# Changing a minibinder against a Chloroflexota response regulatory domain

The target is a response regulatory domain-containing protein from Chloroflexota.

Target sequence: MNTSTQNIYQPTIMVIENEVSNRLLIERVLSTRGYRCISASNGRDALEMLDRERVDLVLTDLSMPVLDGYQTTQIIRARPGMQQVPIVAVTAFALNDEGEAARQIGCTEYLTKPFKPRQLLEVVERLLHRSA

Starting binder sequence: SEREEKVSQIKYFLSFIFPDKEEREEAFEAVEEVANLEFLSRLIRFLINVFFEYIDASLALPDDEDDEYESAILSRAKREFRALQREDSQ

Predicted structure:
Amino acid sequence: MNTSTQNIYQPTIMVIENEVSNRLLIERVLSTRGYRCISASNGRDALEMLDRERVDLVLTDLSMPVLDGYQTTQIIRARPGMQQVPIVAVTAFALNDEGEAARQIGCTEYLTKPFKPRQLLEVVERLLHRSA
Amino acid sequence: SEREEKVSQIKYFLSFIFPDKEEREEAFEAVEEVANLEFLSRLIRFLINVFFEYIDASLALPDDEDDEYESAILSRAKREFRALQREDSQ
């Protein structure tokens, strides 16, 4: 929907997560704040969506099986216009060697599983420069 | 396998609604014994709906007011999960 003020800026968040329960949970949390979500179950589908959609933030699971989250992130970051878009890595690992590797390939932030809904929103809103 | 995938998905949700280790392990064991795929799918749908309610409640209230409401949602989820397990064993 497009109204004069309410739809001037509706951030679009891409969610890349192959596990259905996690994807639905993330989509539900984001929808409570009016974010538009486009979701992919793997890196290939995510890349195809980026040919048609502009996104303001990417949430990606690093452990996806086909095109893993590291490879997906590298490819996303190489796309024109995506160098400054925040990419949040959703991972089962605390800050460790894999977290550092994710930062080296261009992830902006980490969110460890399991996370509370407010943790997700706090990260997203901070990276999109929106106040609660 | 499909069964193993569904069980794993259910355990993910159960880890959240059963924070007590002993209760959680008992719930895990109960789900591991379920062979009926349609029942496992019903459990998944039930748990997703519980989480939607929990998320909505968690984000609609200030942090200091939502703990009691969240706790009530989780307590109800525990009871309903156990009731569904009894139904399957019938």
């Amino acid at each position: 929907m497009n109204t004069s003020t309410q739809n001037i800026y509706q951030p679009t968040i891409m969610v890349i997560e192959n596990e259905v329960s996690n994807r639905l949970l993330i989509e539900r949390v984001l929808s409570t704040r009016g974010y538009r979500c486009i979701s992919a179950s793997n890196g290939r589908d995510a890349l195809e969506m980026l040919d048609r959609e502009r996104v303001d933030l990417v949430l990606t699971d690093l452990s996806m099986p086909v095109l893993d989250g590291y490879q997906t992130t590298q490819i996303i970051r190489a796309r024109p216009g995506m160098q400054q878009v925040p990419i949040v890595a959703v991972t089962a690992f605390a800050l460790n060697d894999e977290g550092e590797a994710a930062r080296q390939i261009g992830c902006t932030e980490y969110l460890t599983k399991p996370f509370k809904p407010r943790q997700l929103l706090e990260v997203v809103e901070r990276l999109l420069h929106r106040s609660a | 396998s499909e069964r193993e995938e569904k069980v794993s998905q259910i355990k993910y949700f159960l880890s959240f609604i059963f924070p007590d280790k002993e209760e959680r392990e008992e719930a895990f064991e109960a789900v591991e014994e379920v062979a009926n795929l349609e029942f496992l799918s019903r459990l998944i749908r039930f748990l997703i709906n519980v989480f939607f309610e929990y998320i909505d409640a968690s984000l609609a209230l200030p942090d200091d007011e939502d703990d009691e409401y969240e706790s009530a949602i989780l307590s109800r989820a525990k009871r309903e999960f156990r009731a569904l397990q009894r139904e399957d064993s019938q």

Every structure here is a model, and every verdict on whether a change helps, hurts or preserves binding is computed rather than measured.

## Mutant 1: I55W + D56E

Two neighbors on the binder's helix 3 change together, Ile55 to a bulky tryptophan and Asp56 to the longer glutamate. The starting design has no reliable placement on the target, so neither old residue has known partners.

The predicted effect is negative. The mutant cannot be placed reliably either, which leaves no contacts to explain the loss or to divide it between the changes. The starting design remains the running best.

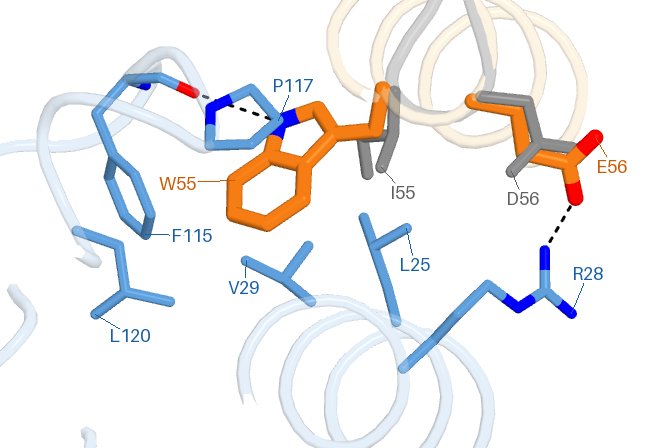
I55W + D56E near target Leu25, Arg28, Val29 and Pro117, with the old binder laid onto the new pose, old side chains in gray, new ones in orange and target residues in blue. Throughout, dashed lines are the polar contacts of just the one model drawn; only those that persist from model to model count as bonds in the text.

## Mutant 2: F52L + D63N

Binder Phe52, on helix 3, trades its ring for a leucine, while Asp63, on helix 4, gives up its charge. Again, the old residues have no trustworthy contacts.

This pair is disfavored by the calculation and is dropped. The binding mode is still uncertain, so the model cannot say which change is responsible.

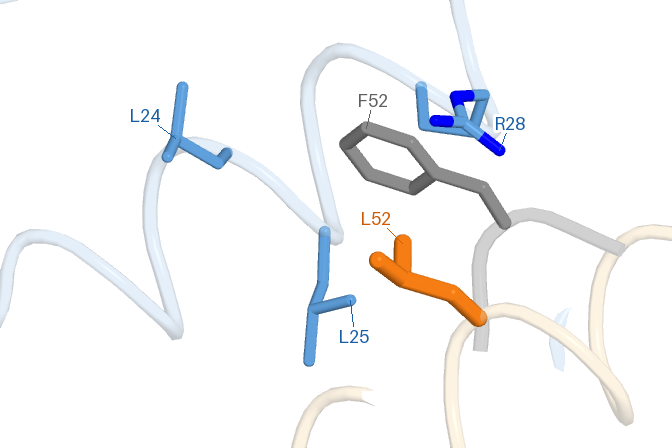
F52L, shown with target Leu24, Leu25 and Arg28.

## Mutant 3: F51M

Phe51, also on the binder's helix 3 and also without defined partners, becomes methionine.

Predicted affinity rises, and F51M is carried forward. The binder now settles into a credible position, with Met51 resting against target Leu25. Methionine is hydrophobic like phenylalanine but slimmer and more flexible, so it may fit against this helical leucine in a way that a rigid ring cannot.

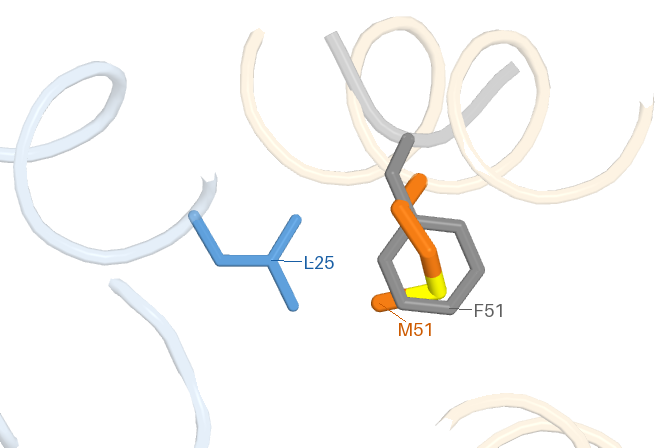
F51M beside target Leu25.

## Mutant 4: D63S

In the new running best, binder Asp63 lies against target Arg118 and forms a salt bridge with it, but also sits near the like charge of target Glu122. Here it becomes a small, neutral serine.

The predicted effect is neutral, and Asp63 stays. Ser63 still touches Arg118, while the salt bridge and the unfavorable charge pairing both disappear. Losing an attraction and a repulsion together may roughly cancel out.

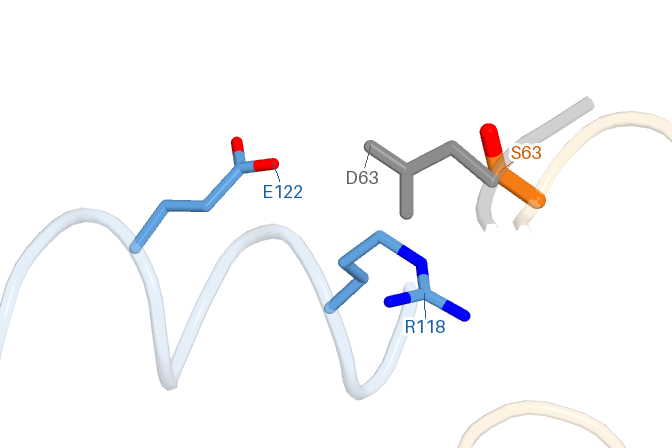
D63S with target Arg118 and Glu122.

## Mutant 5: Q9H + L59D

Gln9, on the binder's helix 1, only grazes target Glu19, Val20 and Ser21. Binder Leu59, on helix 3, nestles among target Thr32, Pro117, Arg118 and Leu121. They become histidine and aspartate, respectively.

Predicted affinity falls sharply, and neither change is kept. The binder no longer has a dependable position on the target. A carboxylate is costly to bury beside proline and leucine, which makes L59D the natural suspect, though this pair cannot rule out a part for Q9H.

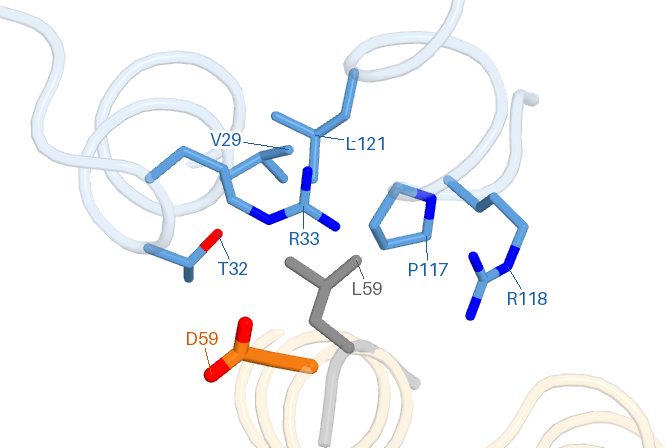
L59D among target Val29, Thr32, Arg33, Pro117, Arg118 and Leu121.

## Mutant 6: E70D

Binder Glu70, on helix 4, forms a salt bridge with Lys116 in a target loop. Aspartate keeps the charge on a side chain one carbon shorter.

The calculation shows little preference, so the running best keeps Glu70. Asp70 makes no lasting contact with the target, presumably because it falls short of the lysine. That salt bridge seems to contribute little, as is common for charge pairs exposed to water.

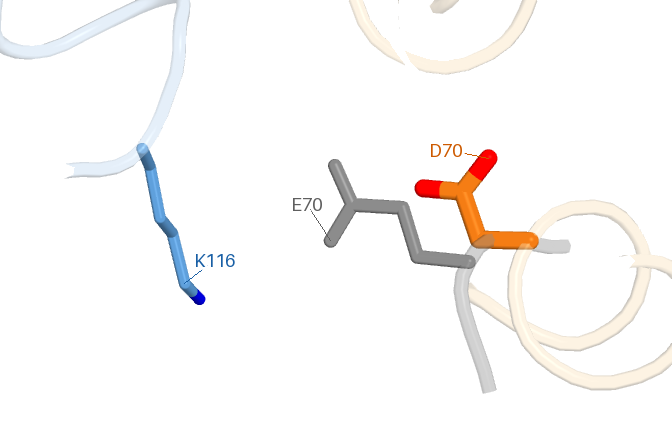
E70D and target Lys116.

## Mutant 7: S58A

Ser58, on the binder's helix 3, makes a backbone hydrogen bond with target Arg118. Changing it to alanine removes the side-chain hydroxyl.

Predicted affinity holds about steady, and the change is not adopted. Ala58 makes the same hydrogen bond, which evidently needs no hydroxyl. Elsewhere, binder Phe52 picks up a contact with target Leu24, without a noticeable benefit.

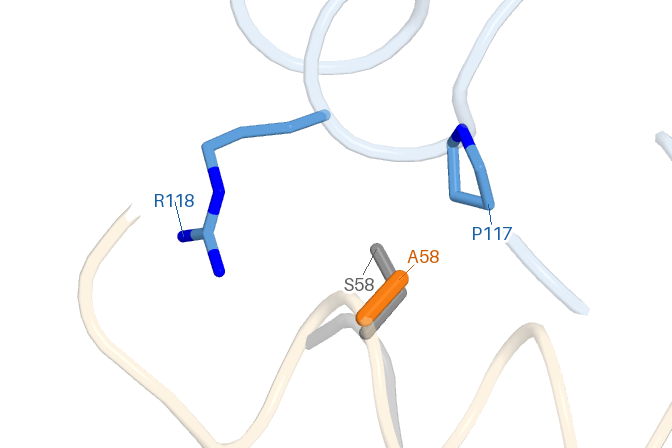
S58A next to target Pro117 and Arg118.

## Mutant 8: Q9L + F52L

Leucine replaces both binder Gln9, which brushes target Glu19, Val20 and Ser21, and binder Phe52, whose ring lies against target Leu25 and Arg28.

The calculation strongly disfavors the combination, and it is discarded. The modelled binding mode becomes unreliable. Position 9 loses its ability to make side-chain hydrogen bonds and position 52 loses its aromatic face, and either could matter.

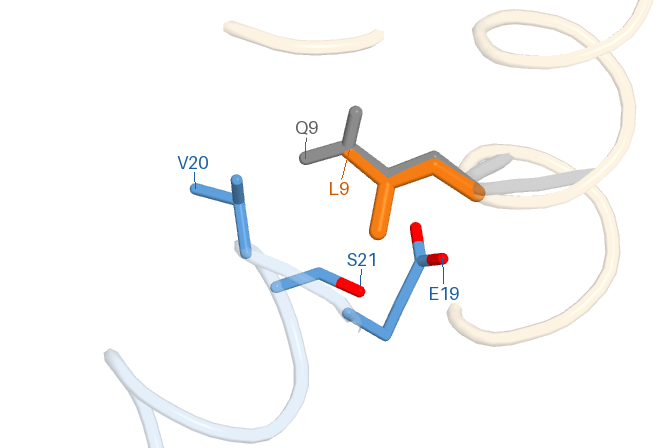
Q9L near target Glu19, Val20 and Ser21, with the variant laid onto the earlier design's pose.

## Mutant 9: L59Q

This time binder Leu59 changes alone, to glutamine. The leucine contacts target Thr32, Pro117, Arg118 and Leu121.

The predicted effect is strongly negative, so Leu59 stays. The model again loses its hold on where the binder sits. Glutamine is uncharged and not far from leucine in size, so polarity alone appears enough to spoil this site. That also fits the result for the mutant carrying L59D.

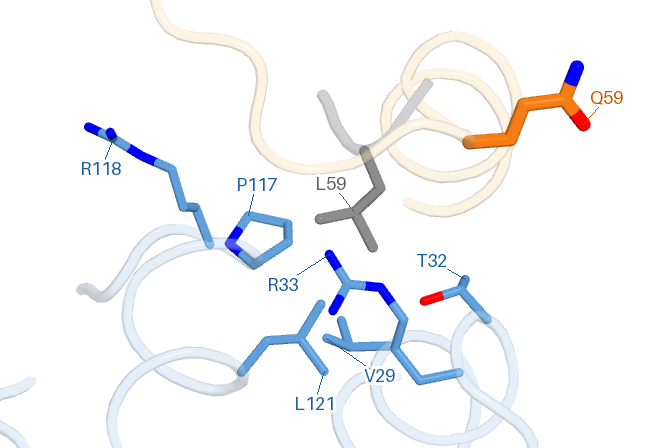
L59Q surrounded by target Val29, Thr32, Arg33, Pro117, Arg118 and Leu121.

## Mutant 10: F52W

Binder Phe52, in contact with target Leu25 and Arg28, grows into tryptophan, a larger aromatic residue.

Predicted affinity falls steeply, and the mutant is set aside. No convincing complex remains in which to read new contacts. Being aromatic is apparently not enough, and the double ring may be too large for the space between the binder's helix 3 and the target helix.

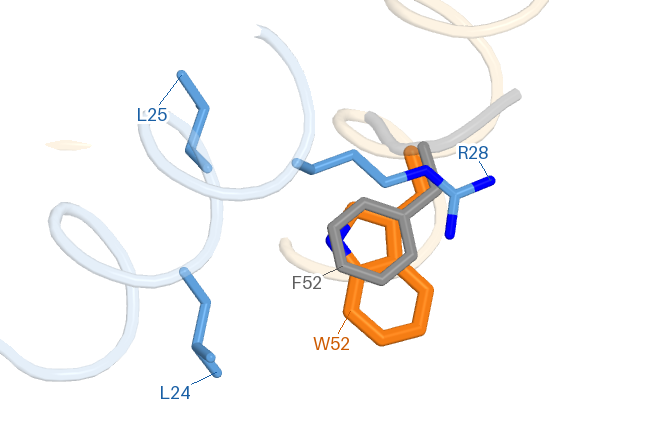
F52W facing target Leu24, Leu25 and Arg28.

## Mutant 11: F52L

Leucine now replaces binder Phe52 with no accompanying change, putting a smaller, branched side chain where the ring meets target Leu25 and Arg28.

The change is disfavored by the calculation, and Phe52 stays. The binder's placement turns uncertain, perhaps because leucine covers those target side chains less well than a flat ring. The loss is milder than with Q9L + F52L, which suggests that Q9L carries a cost of its own in that pair.

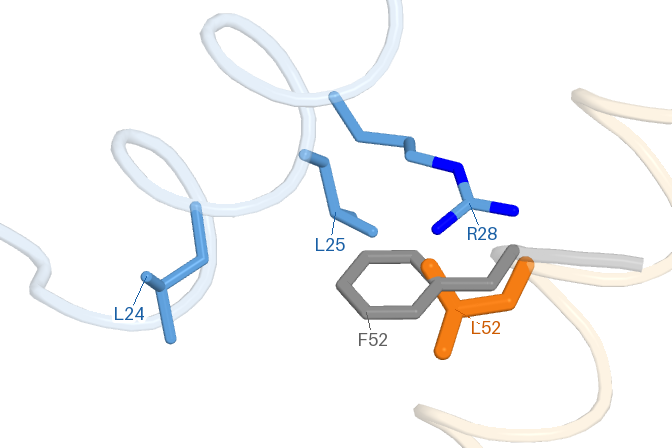
F52L with target Leu24, Leu25 and Arg28.

## Mutant 12: F52M

Methionine offers a flexible, unbranched chain in place of the binder's Phe52 ring against target Leu25 and Arg28.

Here the predicted effect is negative, and the running best is unchanged. The model cannot settle on a binding mode. The same swap is favored next door at position 51, but position 52 seems to need the shape of phenylalanine as well as its hydrophobicity.

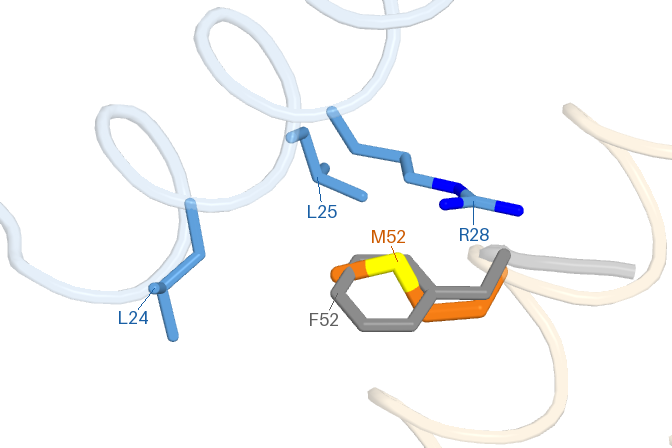
F52M alongside target Leu24, Leu25 and Arg28.

## Mutant 13: F52I + P62D

Binder Phe52, with its contacts to target Leu25 and Arg28, becomes isoleucine. Pro62, in the binder loop after helix 3, only skims target Arg118 and becomes aspartate.

Predicted affinity falls a long way, and both changes are dropped. The complex is too uncertain to show whether Asp62 reaches the arginine. The result agrees with the other replacements of Phe52, but removing a proline could also loosen the loop, so the blame cannot be assigned.

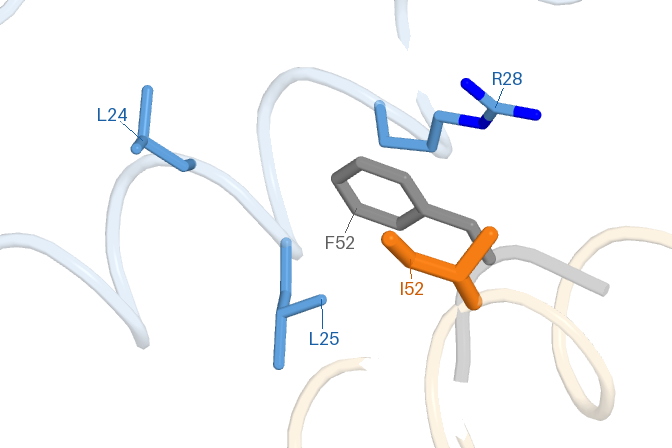
F52I near target Leu24, Leu25 and Arg28.

## Mutant 14: L59F

Phenylalanine replaces binder Leu59, putting a larger hydrophobic group among target Thr32, Pro117, Arg118 and Leu121.

The calculation disfavors it, though less severely than glutamine, and Leu59 is retained. The binder's position is once more in doubt. Taken together, the variants suggest that this site wants a nonpolar side chain first of all, and that it suits leucine's size and shape better than a ring.

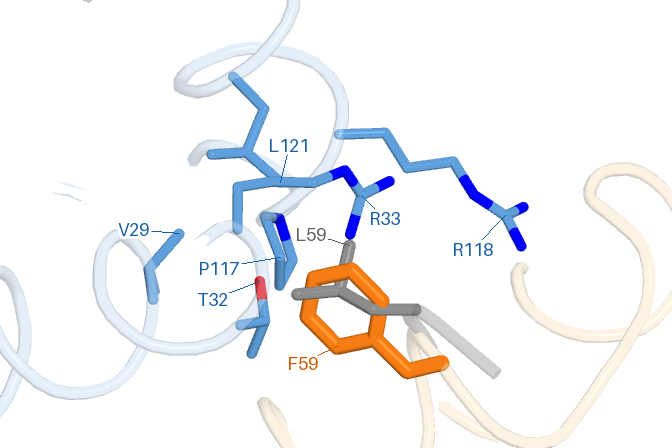
L59F among target Val29, Thr32, Arg33, Pro117, Arg118 and Leu121.

## Mutant 15: F16K

Phe16, on the binder's helix 1, makes only glancing contact with target Pro114 and Phe115. It becomes lysine.

Predicted affinity rises sharply, and F16K joins F51M in the running best. Lys16 leans against target Leu25, a different partner from those of the old ring. Lysine's hydrocarbon stem can cover a hydrophobic side chain while its charged tip stays in water. That contact alone hardly explains so large a gain, and removing a poorly seated ring may also help helix 1 settle.

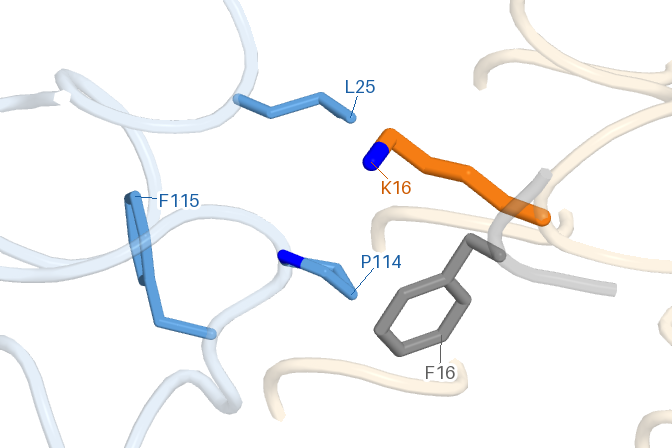
F16K with target Leu25, Pro114 and Phe115.

## Mutant 16: Y12V + I48L

Binder Tyr12, on helix 1, lies against target Ser21, Asn22 and Leu25 and hydrogen bonds to Asn22. Binder Ile48, on helix 3, just reaches target Leu24. They become valine and leucine, respectively.

The pair is favored by the calculation, and both changes are carried forward. Val12 contacts target Glu19 and Ser21, giving up the tyrosine's hydrogen bond, and Leu48 makes fuller contact with target Leu24. Binder Gln9 now rests against target Val20, and its hydrogen bond to target Ser21 becomes one that involves the backbone.

A smaller residue at 12 may let helix 1 sit more comfortably, while leucine's branching may reach Leu24 better. Neither change is tested alone, so the credit belongs to the pair.

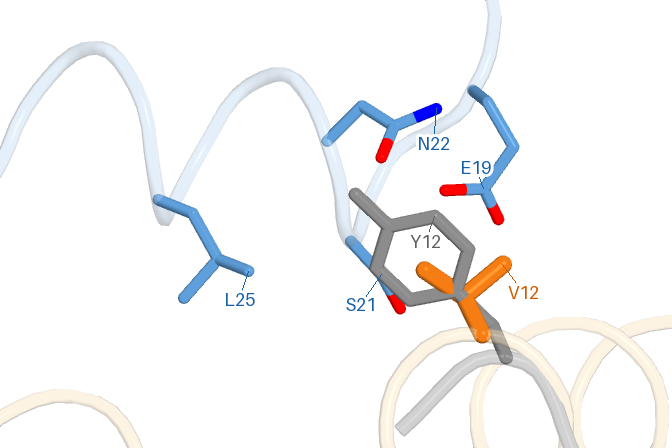
Y12V near target Glu19, Ser21, Asn22 and Leu25.

## Mutant 17: F13L + R45E

Binder Phe13, on helix 1, contacts target Ser21 and Leu25 and becomes leucine. Binder Arg45, on helix 3, has no persistent target partner and reverses its charge to glutamate.

The predicted effect is positive, making this the new running best. Leu13 keeps the contact with target Ser21 but not with Leu25, and Glu45 stays clear of the target. Nearby, binder Lys16 gains a hydrogen bond to target Asn22. Binder Gln9 trades its backbone hydrogen bond with target Ser21 for a side-chain one, and binder Val12 loses touch with that serine.

The smaller leucine may give these polar groups room to line up. R45E could also act through overall charge or the binder's own stability, and the two effects cannot be separated.

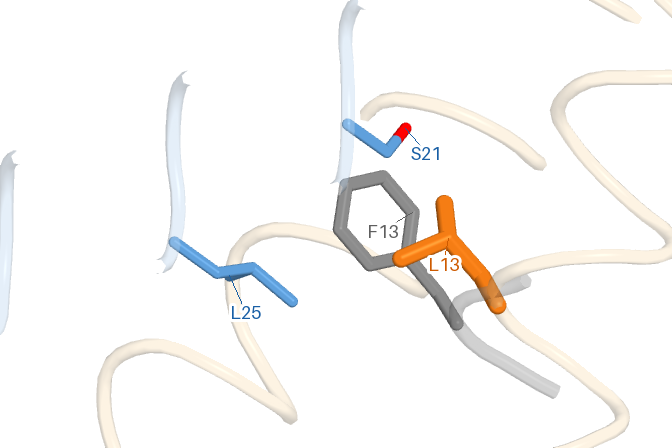
F13L beside target Ser21 and Leu25.

## Mutant 18: L74K + D88L

On the binder's helix 4, Leu74 becomes lysine and Asp88 becomes leucine. Neither old residue makes a consistent contact with the target.

Predicted affinity is essentially unchanged, and the pair is not kept. The new side chains also stay off the interface, which probably explains why such large chemical changes count for so little.

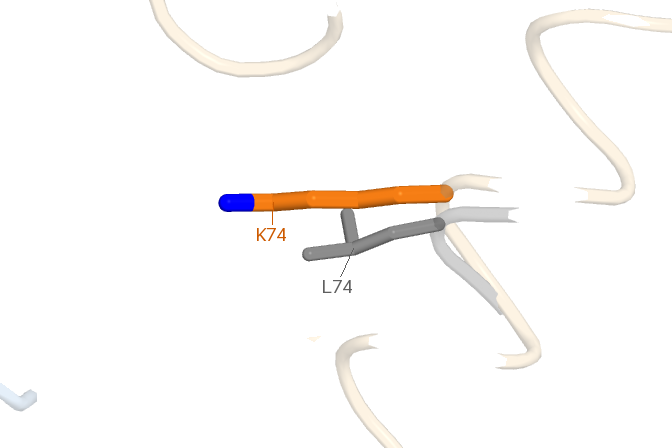
L74K, with no target residue close enough to be drawn.

## Mutant 19: R42F

Binder Arg42, on helix 3, has no regular partner on the target and is replaced by phenylalanine.

The calculation is indifferent, so Arg42 stays. Phe42 finds no partner either, and a hydrophobic ring presumably adds little when it has no target surface to cover.

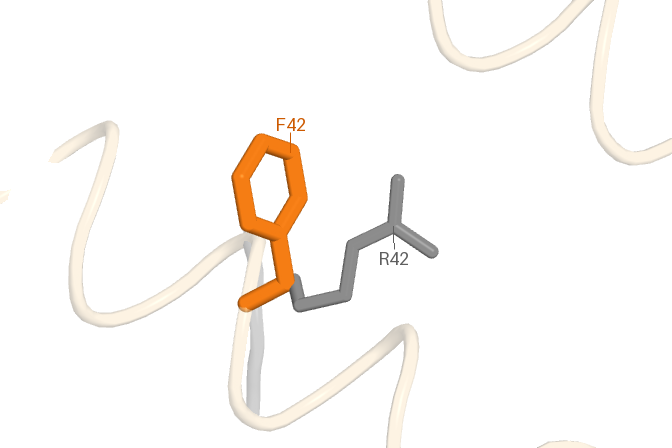
R42F, with no target residue near enough to appear.

## The best design

The best design overall is mutant 17, which carries Y12V + F13L + F16K + R45E + I48L + F51M. Its predicted affinity is far higher than that of the starting design, and its interface is modelled with confidence.

Final binder sequence: SEREEKVSQIKVLLSKIFPDKEEREEAFEAVEEVANLEFLSRLIEFLLNVMFEYIDASLALPDDEDDEYESAILSRAKREFRALQREDSQ

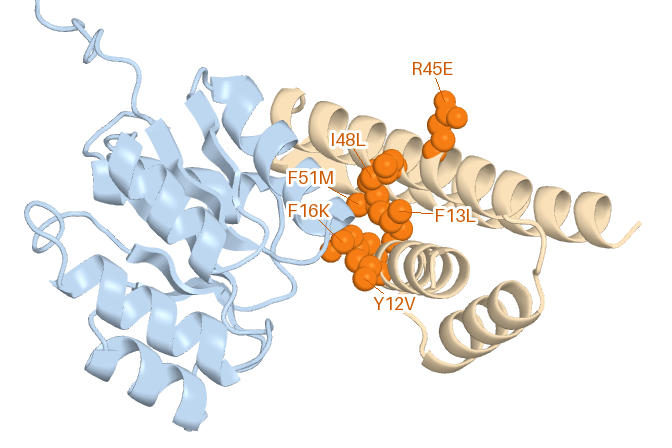
The whole final complex, with the target in pale blue, the binder in pale orange and the side chains that differ from the start as orange spheres.

## What this target wants from a binder

The predictions favor a well-fitted hydrophobic face on the binder's helix 3. Leu48 meets target Ser21 and Leu24, Met51 meets target Leu25, and Phe52 covers target Leu25 and Arg28. Ile55 spans target Leu25, Arg28, Val29 and Pro117, with binder Tyr54 also against that proline. Leu59 fills the site formed by target Thr32, Pro117, Arg118 and Leu121. The clearest preferences are flexible methionine over phenylalanine at 51, phenylalanine at 52 and leucine at 59.

On helix 1, the calculation favors slimmer side chains over the original aromatics. Lysine at 16 gives the largest predicted gain, and in the final model it touches target Leu25 and hydrogen bonds to target Asn22. Val12 and Leu13 sit against target Glu19 and Ser21, respectively, though each is supported only as part of a pair. Binder Gln9 supplies a hydrogen bond to target Ser21.

Acidic binder residues meet the target's positive charges: Asp56 pairs with Arg28, Asp63 with Arg118, and Asp67 and Glu70 with Lys116. Binder Ser58 and Leu61 add backbone hydrogen bonds to target Arg118. These outer positions look more forgiving, since D63S, E70D and S58A each leave predicted affinity about the same.

The predictions argue against polar or bulky residues at 59, against either enlarging or removing the ring at 52, and against keeping phenylalanine at 16 or 51. They show little to gain from the changes tried at 42, 74 and 88, which lie off the interface.